# Editing a nanobody against ribosome-binding factor A

The surface this nanobody covers is a stretch of β-sheet with its neighboring loops and helices, where exposed hydrophobic side chains lie among polar and charged ones. It belongs to ribosome-binding factor A from an unclassified Elusimicrobiota bacterium.

Target sequence: MSELRAVRISDILRKKIFEIFTRYLRDDMGFTTITEIKLTPDMRCATVFYSVLGTEEDKKKTSKVLYEARPFINSQIGRTLHIKFPPVVRFEYDDTPERATKVLELLNQIEEEKLEHTPELPEEPRRNKKRSKKSKK

Starting nanobody: EVQLVESGGGLVQPGGSLTLSCAASGSIFSLLPLAWYRQAPGKKRELVAGIYADGSIKYMDSVKGRFTISRDNAKNSVYLQMNSLRAEDTAVYYCAALLIRGGTPYHYWGQGTLVTVSS

Here is the predicted structure of the unmutated complex.
């Protein structure tokens, strides 16, 4: 039962926070999307994970705007969720895929360098990321 | 995977119009957040316009009223109609998409198409 309530609250939060992004904060932020919302079991705190499409400067700008807008965002949430203790919202950047991708790319580079340094003969170096994933047989 | 290919760039006079297209591969195109970015020489890449997954639209202030973003789900394409072009709109324009798969966000970028606004 509490899992269903948490899902319903998360869905409402996602929609409302996205509305706030597009209506009230749009020109002050990068192009931002919510990736996940995690509620504490008592539903008093909600962590909103987000991603920003663009540059590092867009990411920093967005982080600052979200930090400064937290009191406004939490006020809007309280008006939308007519419950006794609406969750307090905080934001975390979702950098999981960027870290995971970079690690995999570094590992692949190391593997390719080992192959080129073995006695086997000069293999074509890894040079084209778009089509290179299956360029070997 | 999602691949993005931009087209429609070129040389145009100030006050002119140009339509950029971005063709996307993948059956999930209609639900992707999509955006146009641009980068002028020596400048940082900046958001021009975007369409969120729910269909809401964002424009940067300097292009509001001049540029229109739209998409055609049947053709897996997004468009940027650029009117009343100015020299400061000169840039490489990039199409970008955000895919959330298994709760993880992935960012995709096209190769870019050059727009030059000059007399």
């Amino acid at each position: 039962m509490s899992e269903l309530r948490a899902v319903r609250i998360s869905d409402i939060l996602r929609k409302k926070i996205f509305e706030i992004f597009t209506r009230y904060l749009r020109d002050d932020m990068g192009f931002t999307t919510i990736t996940e919302i995690k509620l504490t079991p008592d539903m008093r705190c909600a962590t909103v994970f987000y991603s920003v499409l663009g540059t590092e400067e867009d990411k920093k700008k967005t982080s600052k705007v979200l930090y400064e807008a937290r009191p406004f965002i939490n006020s809007q949430i309280g008006r939308t969720l007519h419950i006794k203790f609406p969750p307090v919202v905080r934001f975390e950047y979702d950098d999981t895929p960027e870290r995971a991708t970079k690690v995999l790319e570094l590992l692949n580079q190391i593997e390719e360098e080992k192959l080129e340094h073995t006695p086997e003969l000069p293999e074509e170096p890894r040079r084209n990321k778009k089509r290179s994933k299956k360029s070997k047989k | 995977e999602v691949q993005l290919v931009e087209s429609g760039g070129g040389l145009v006079q100030p006050g002119g119009s140009l339509t950029l297209s971005c063709a996307a591969s993948g059956s999930i195109f209609s639900l992707l957040p999509l955006a146009w970015y641009r980068q002028a020489p020596g400048k940082k890449r900046e958001l021009v316009a975007g369409i969120y997954a729910d269909g809401s639209i964002k424009y940067m202030d300097s292009v509001k009223g001049r540029f229109t973003i739209s998409r055609d789900n049947a053709k897996n394409s997004v468009y940027l109609q650029m009117n009343s072009l100015r020299a400061e709109d000169t840039a490489v324009y990039y199409c970008a998409a955000l895919l959330i798969r298994g709760g993880t966000p992935y960012h995709y970028w096209g190769q870019g198409t050059l727009v030059t606004v000059s007399s």

None of these binders was made or assayed, so all structures and outcomes are predictions. Residues are numbered sequentially along each chain, without an antibody numbering scheme.

The starting nanobody uses both its framework and its binding loops, CDR1 to CDR3. Its P33, A35, L47 and Y52 surround target F31, while its Y37, A96, H107 and W109 meet target L53. Each mutant is built from the best design so far and compared with it.

## A35L and Y106I

Together, A35L and Y106I likely disfavor complex formation, according to the prediction. In CDR1, A35 rests against target F31, while Y106 in CDR3 only grazes target P97. The mutant cannot be placed reliably on the target, so its contacts are unknown. Leucine may crowd F31, but either edit could be responsible, and both are dropped.

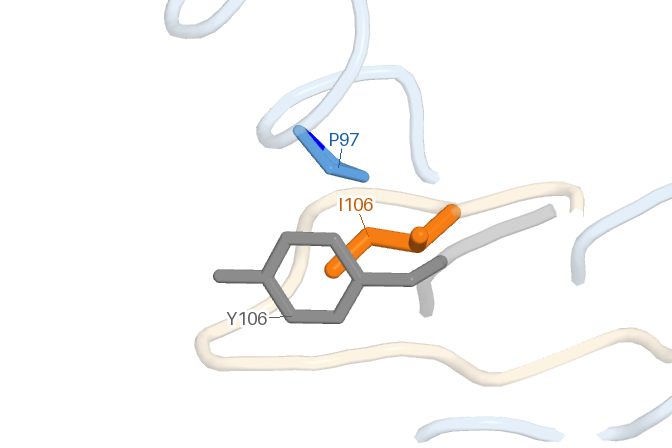
Y106I near target P97, overlaid on the earlier pose, with the old side chain gray, the new one orange and the target blue. Here and below, any dashes link polar atoms that lie close in one sampled model; the text counts only contacts that most of the models share.

## A96W

A96W is predicted to render the binder less potent at binding the target. This alanine at the base of CDR3 lies against target L53. No dependable binding arrangement emerges with tryptophan, whose rings may be too large for a space suited to a methyl group. A96 stays.

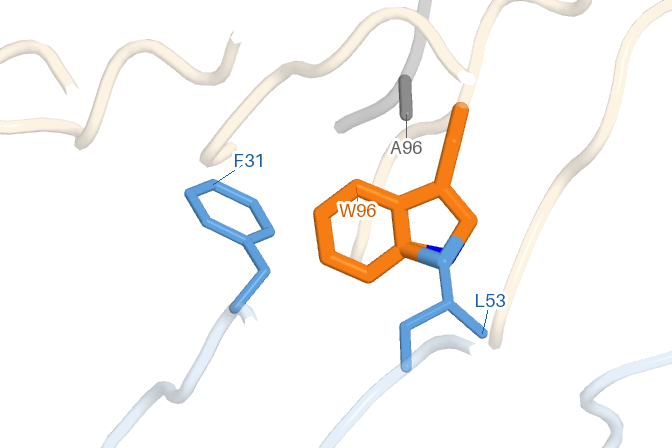
A96W beside target F31 and L53.

## Y52D

The binder with Y52D is expected to underperform the best design so far. Y52 in CDR2 touches target F18, T22 and F31, while the aspartate mutant has no clear placement. Trading an aromatic ring for a short, charged group probably removes useful contact with the phenylalanines, so tyrosine is kept.

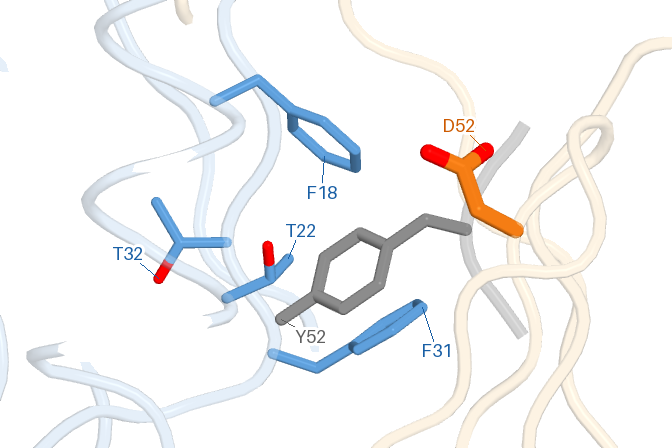
Y52D overlaid on the earlier pose, with target F18, T22, F31 and T32.

## G50V and P105H

Given G50V and P105H, the model expects diminished binding. G50 in CDR2 skims target F31, and P105 in CDR3 sits against target T35, S51, D94 and P97. The new contacts are uncertain. Valine adds bulk and histidine removes proline's backbone constraint, either of which could spoil the fit. Neither is kept.

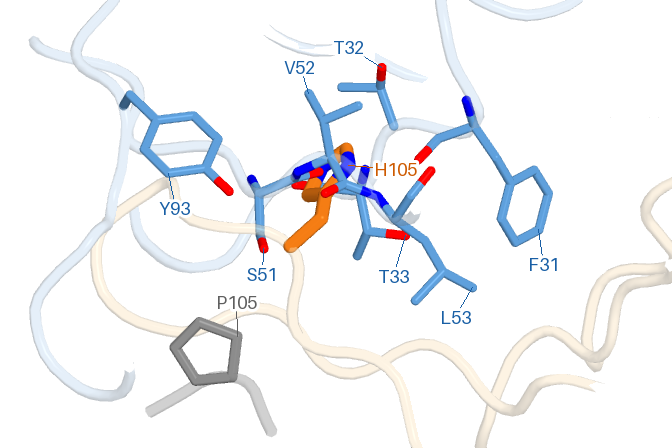
P105H overlaid on the earlier pose, with target residues including T33, S51 and Y93.

## A35M

A35M is predicted to disfavor complex formation. It replaces the alanine facing target F31, and the mutant finds no convincing pose. Even flexible methionine fares poorly here, which suggests limited room and fits the earlier result involving leucine. Alanine remains.

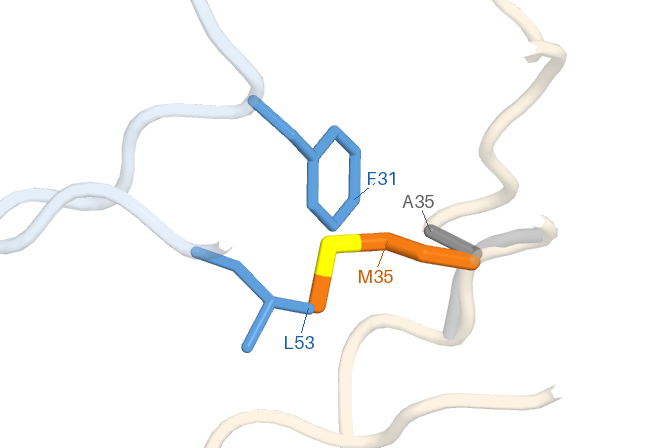
A35M overlaid on the earlier pose, beside target F31 and L53.

## G50S

G50S renders the modelled binder less potent at binding the target. Glycine makes only glancing contact with target F31, and where serine would sit is unresolved. Taken with the mutant containing G50V, this suggests that even a small side chain is unwelcome, so glycine stays.

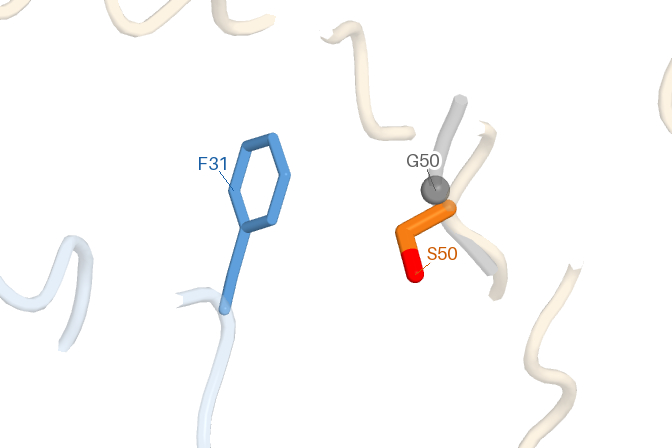
G50S beside target F31.

## P33F and H107F

The binder with P33F and H107F is predicted to fall short of the best design so far. P33 in CDR1 touches target F31, while H107 in CDR3 hydrogen-bonds to target S51 and leans on L53. Phenylalanine cannot form that bond and may be too bulky at position 33, but without a trustworthy pose or separate edits, the cause stays open. Both are discarded.

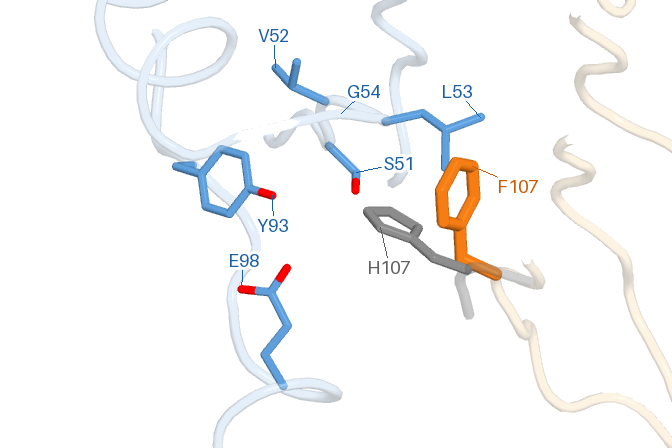
H107F overlaid on the earlier pose, with target residues including S51, L53 and Y93.

## L34Y and A96W

Given L34Y and A96W, weaker binding is expected. L34 in CDR1 only brushes target F31, and A96 meets target L53. The mutant's placement is again unclear. Since A96W is unfavorable alone, all we learn about L34Y is that it does not rescue it. The pair is dropped.

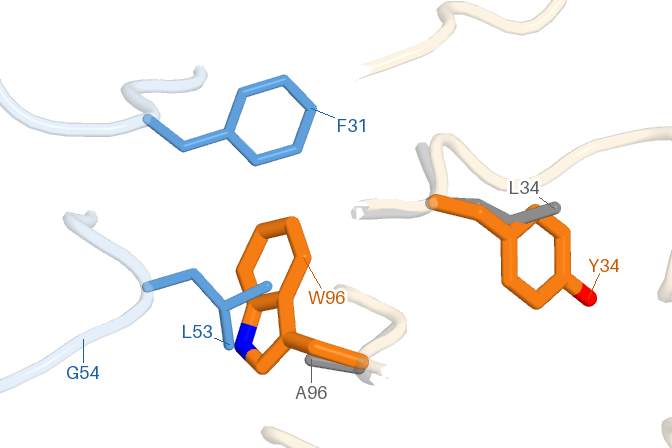
A96W and L34Y overlaid on the earlier pose, with target F31, L53 and G54.

## Y59I and A96N

In the model, Y59I and A96N likely disfavor complex formation. Y59 in CDR2 has marginal contact with target D27, and the mutant's contacts cannot be assigned. Asparagine would put a larger, polar group beside target L53. That fits a preference for alanine at position 96, although Y59I may contribute. Neither is retained.

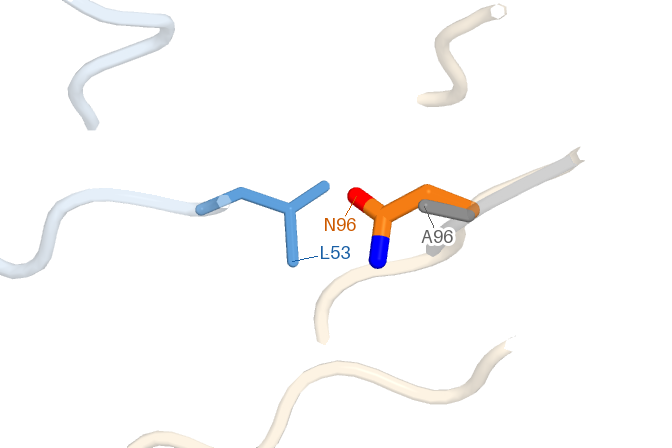
A96N overlaid on the earlier pose, beside target L53.

## K58L

K58L is predicted to leave the binder neither more nor less potent. K58 in CDR2 hydrogen-bonds to the target backbone at R26, M29 and G30. Leucine loses these bonds but still lies against R26. Perhaps the bonds bring little net gain because water can satisfy the same groups. The starting sequence remains the best design so far.

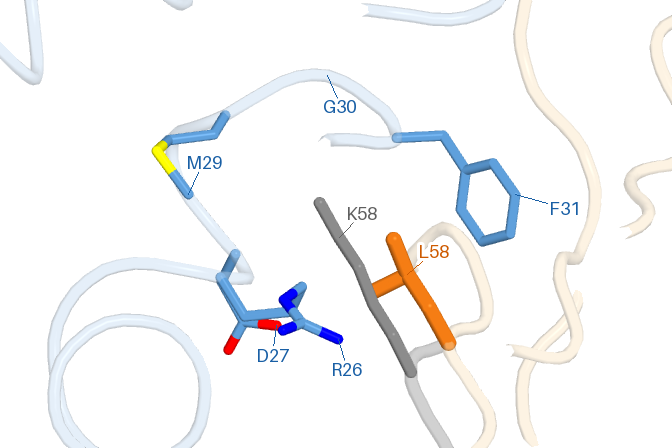
K58L with target R26, D27, M29, G30 and F31.

## L32I and I100Q

The binder with L32I and I100Q is predicted to outbind the best design so far by a wide margin. Position 32 in CDR1 has no persistent target contact before or after. In CDR3, I100 touches target T35, whereas glutamine has no lasting partner.

The binder shifts on the target. Its Y37 gives up side-chain contact and a backbone hydrogen bond with target L53, instead touching T55 and hydrogen-bonding to D58. Binder Y52 reaches target R26, while binder K58 loses its bond to that residue's backbone. The edits may act through loop shape, but their own contacts do not explain the gain, and neither can be credited alone. Both are carried forward.

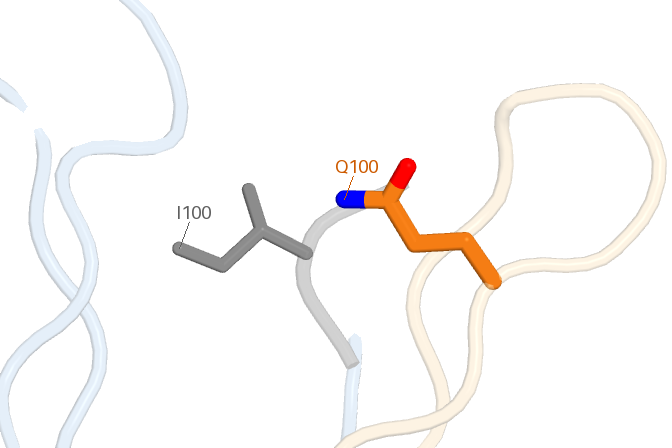
I100Q, with the old binder overlaid on the new pose and no target residue near enough to draw.

## P33N

Given P33N, the model expects improved binding. Proline at this stage touches target F31 and L53. Asparagine keeps the F31 contact and hydrogen-bonds to target T33, plausibly suiting a spot where a hydroxyl borders the hydrophobic patch.

Binder Y37 regains its contact and backbone bond with target L53 and leaves T55. Binder Y52 and D54 draw away from target R26 and F18, respectively, and binder E1 nears the like-charged target E112. P33N joins L32I and I100Q.

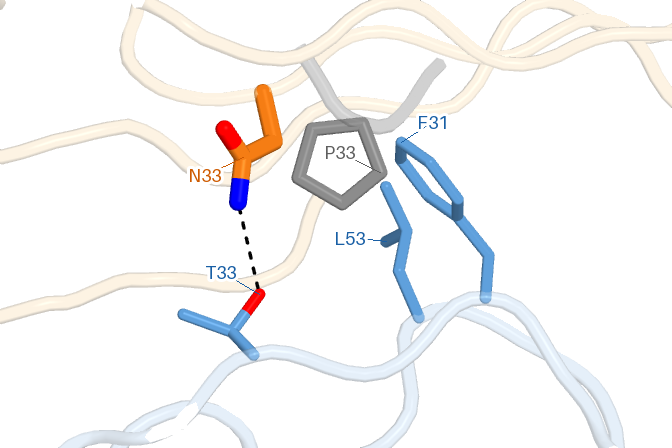
P33N with target F31, T33 and L53.

## D54W

D54W is predicted to strongly disfavor complex formation. D54 in CDR2 now scarcely reaches target F18, while tryptophan lies against both F18 and T22. However, the binder moves, and its framework residues K44 and L47 lose close contact with target E57 and F31, respectively. The local gain seems to cost a better fit elsewhere, so aspartate stays.

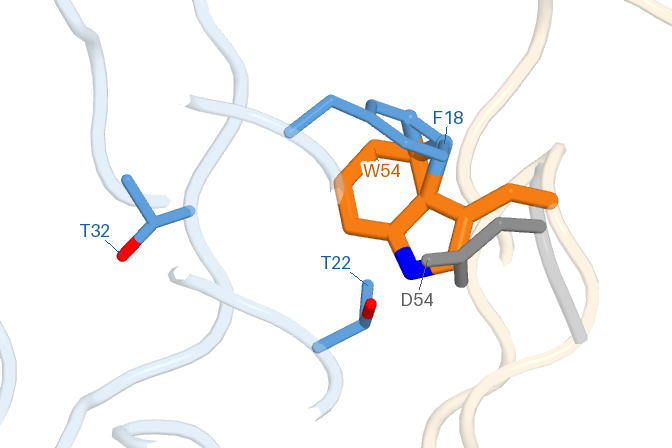
D54W with target F18, T22 and T32, the old binder overlaid on the new pose.

## A97L and Y108W

A97L and Y108W render the modelled binder far less potent. In CDR3, A97 grazes target L53, while leucine has no consistent contact. Y108 touches target T101, and tryptophan meets L104 instead. The pose changes, and binder K58 loses its bond to the backbone of target G30. Added bulk may displace CDR3, though the edits cannot be judged separately. Both are dropped.

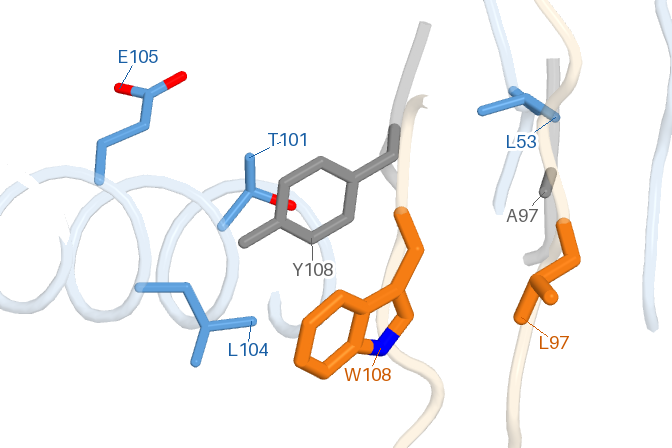
Y108W and A97L with target L53, T101, L104 and E105.

## L98N and Y106R

The binder with L98N and Y106R is expected to greatly underperform the best design so far. In CDR3, L98 touches target T33 and P97, and Y106 now lies along the target helix at A100, T101 and L104. Asparagine hydrogen-bonds to T33, but arginine only skims the helix.

As the pose shifts, binder A35 and Y37 lose their packing with target F31 and L53. A new salt bridge from binder D54 to target R26 apparently cannot make up for the lost nonpolar contact. Neither edit is kept.

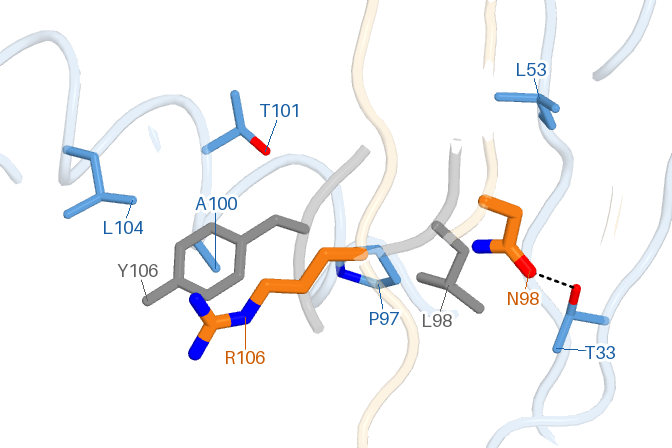
Y106R and L98N with target residues including T33, P97, A100, T101 and L104.

## T104A

Given T104A, the model expects diminished binding. This CDR3 threonine lightly touches target A100, and alanine just reaches P97. The binder repositions, losing Y37's packing with target L53 and Y52's bond to the backbone of target T32, while its D54 and P105 gain contacts. The edited residue's own contacts do not explain the result, though threonine may help shape the loop. T104 stays.

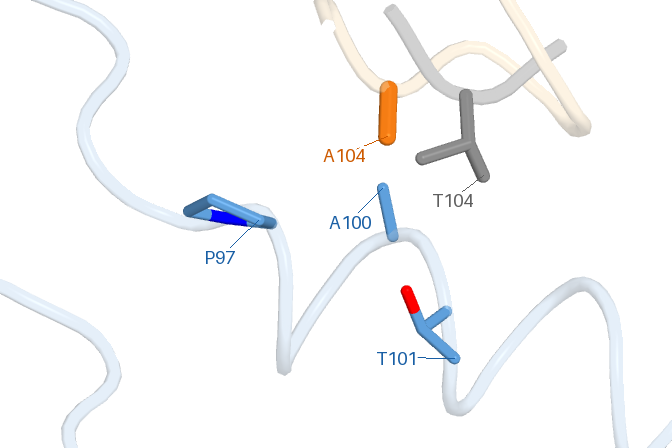
T104A with target P97, A100 and T101, the old binder overlaid on the new pose.

## The design with L32I, P33N and I100Q

The best design overall carries L32I, P33N and I100Q. It is predicted to bind far better than the start, with moderate confidence in its modelled interface.

Final nanobody: EVQLVESGGGLVQPGGSLTLSCAASGSIFSLINLAWYRQAPGKKRELVAGIYADGSIKYMDSVKGRFTISRDNAKNSVYLQMNSLRAEDTAVYYCAALLQRGGTPYHYWGQGTLVTVSS

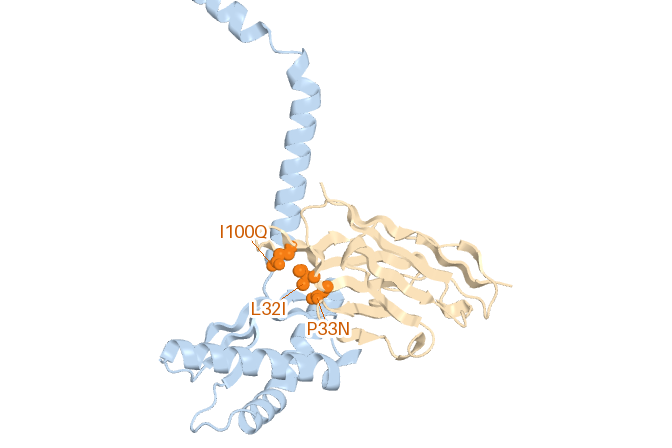
The whole final complex, with the target pale blue, the binder pale orange and the L32I, P33N and I100Q side chains as orange spheres.

## What this target wants from a binder

The predictions favor a close fit around target F31 and L53, with small binder residues at A35, G50 and A96 and larger ones at Y37, L47, Y52 and H107. At binder position 33, they favor asparagine, which touches F31 while hydrogen-bonding to target T33. Binder L98, P105, Y106 and Y108 supply nonpolar and aromatic surfaces for the target stretch from T96 to L104. Binder I32 and Q100 are favored as a pair despite lacking steady contacts, and position 58 accepts lysine or leucine.

The predictions argue against enlarging the small central residues, putting aspartate at position 52 or alanine at 104, and making L98 and Y106 more polar together. They also disfavor extra bulk at position 54, or at 97 and 108 together, where new contacts come with a shift of the whole binder.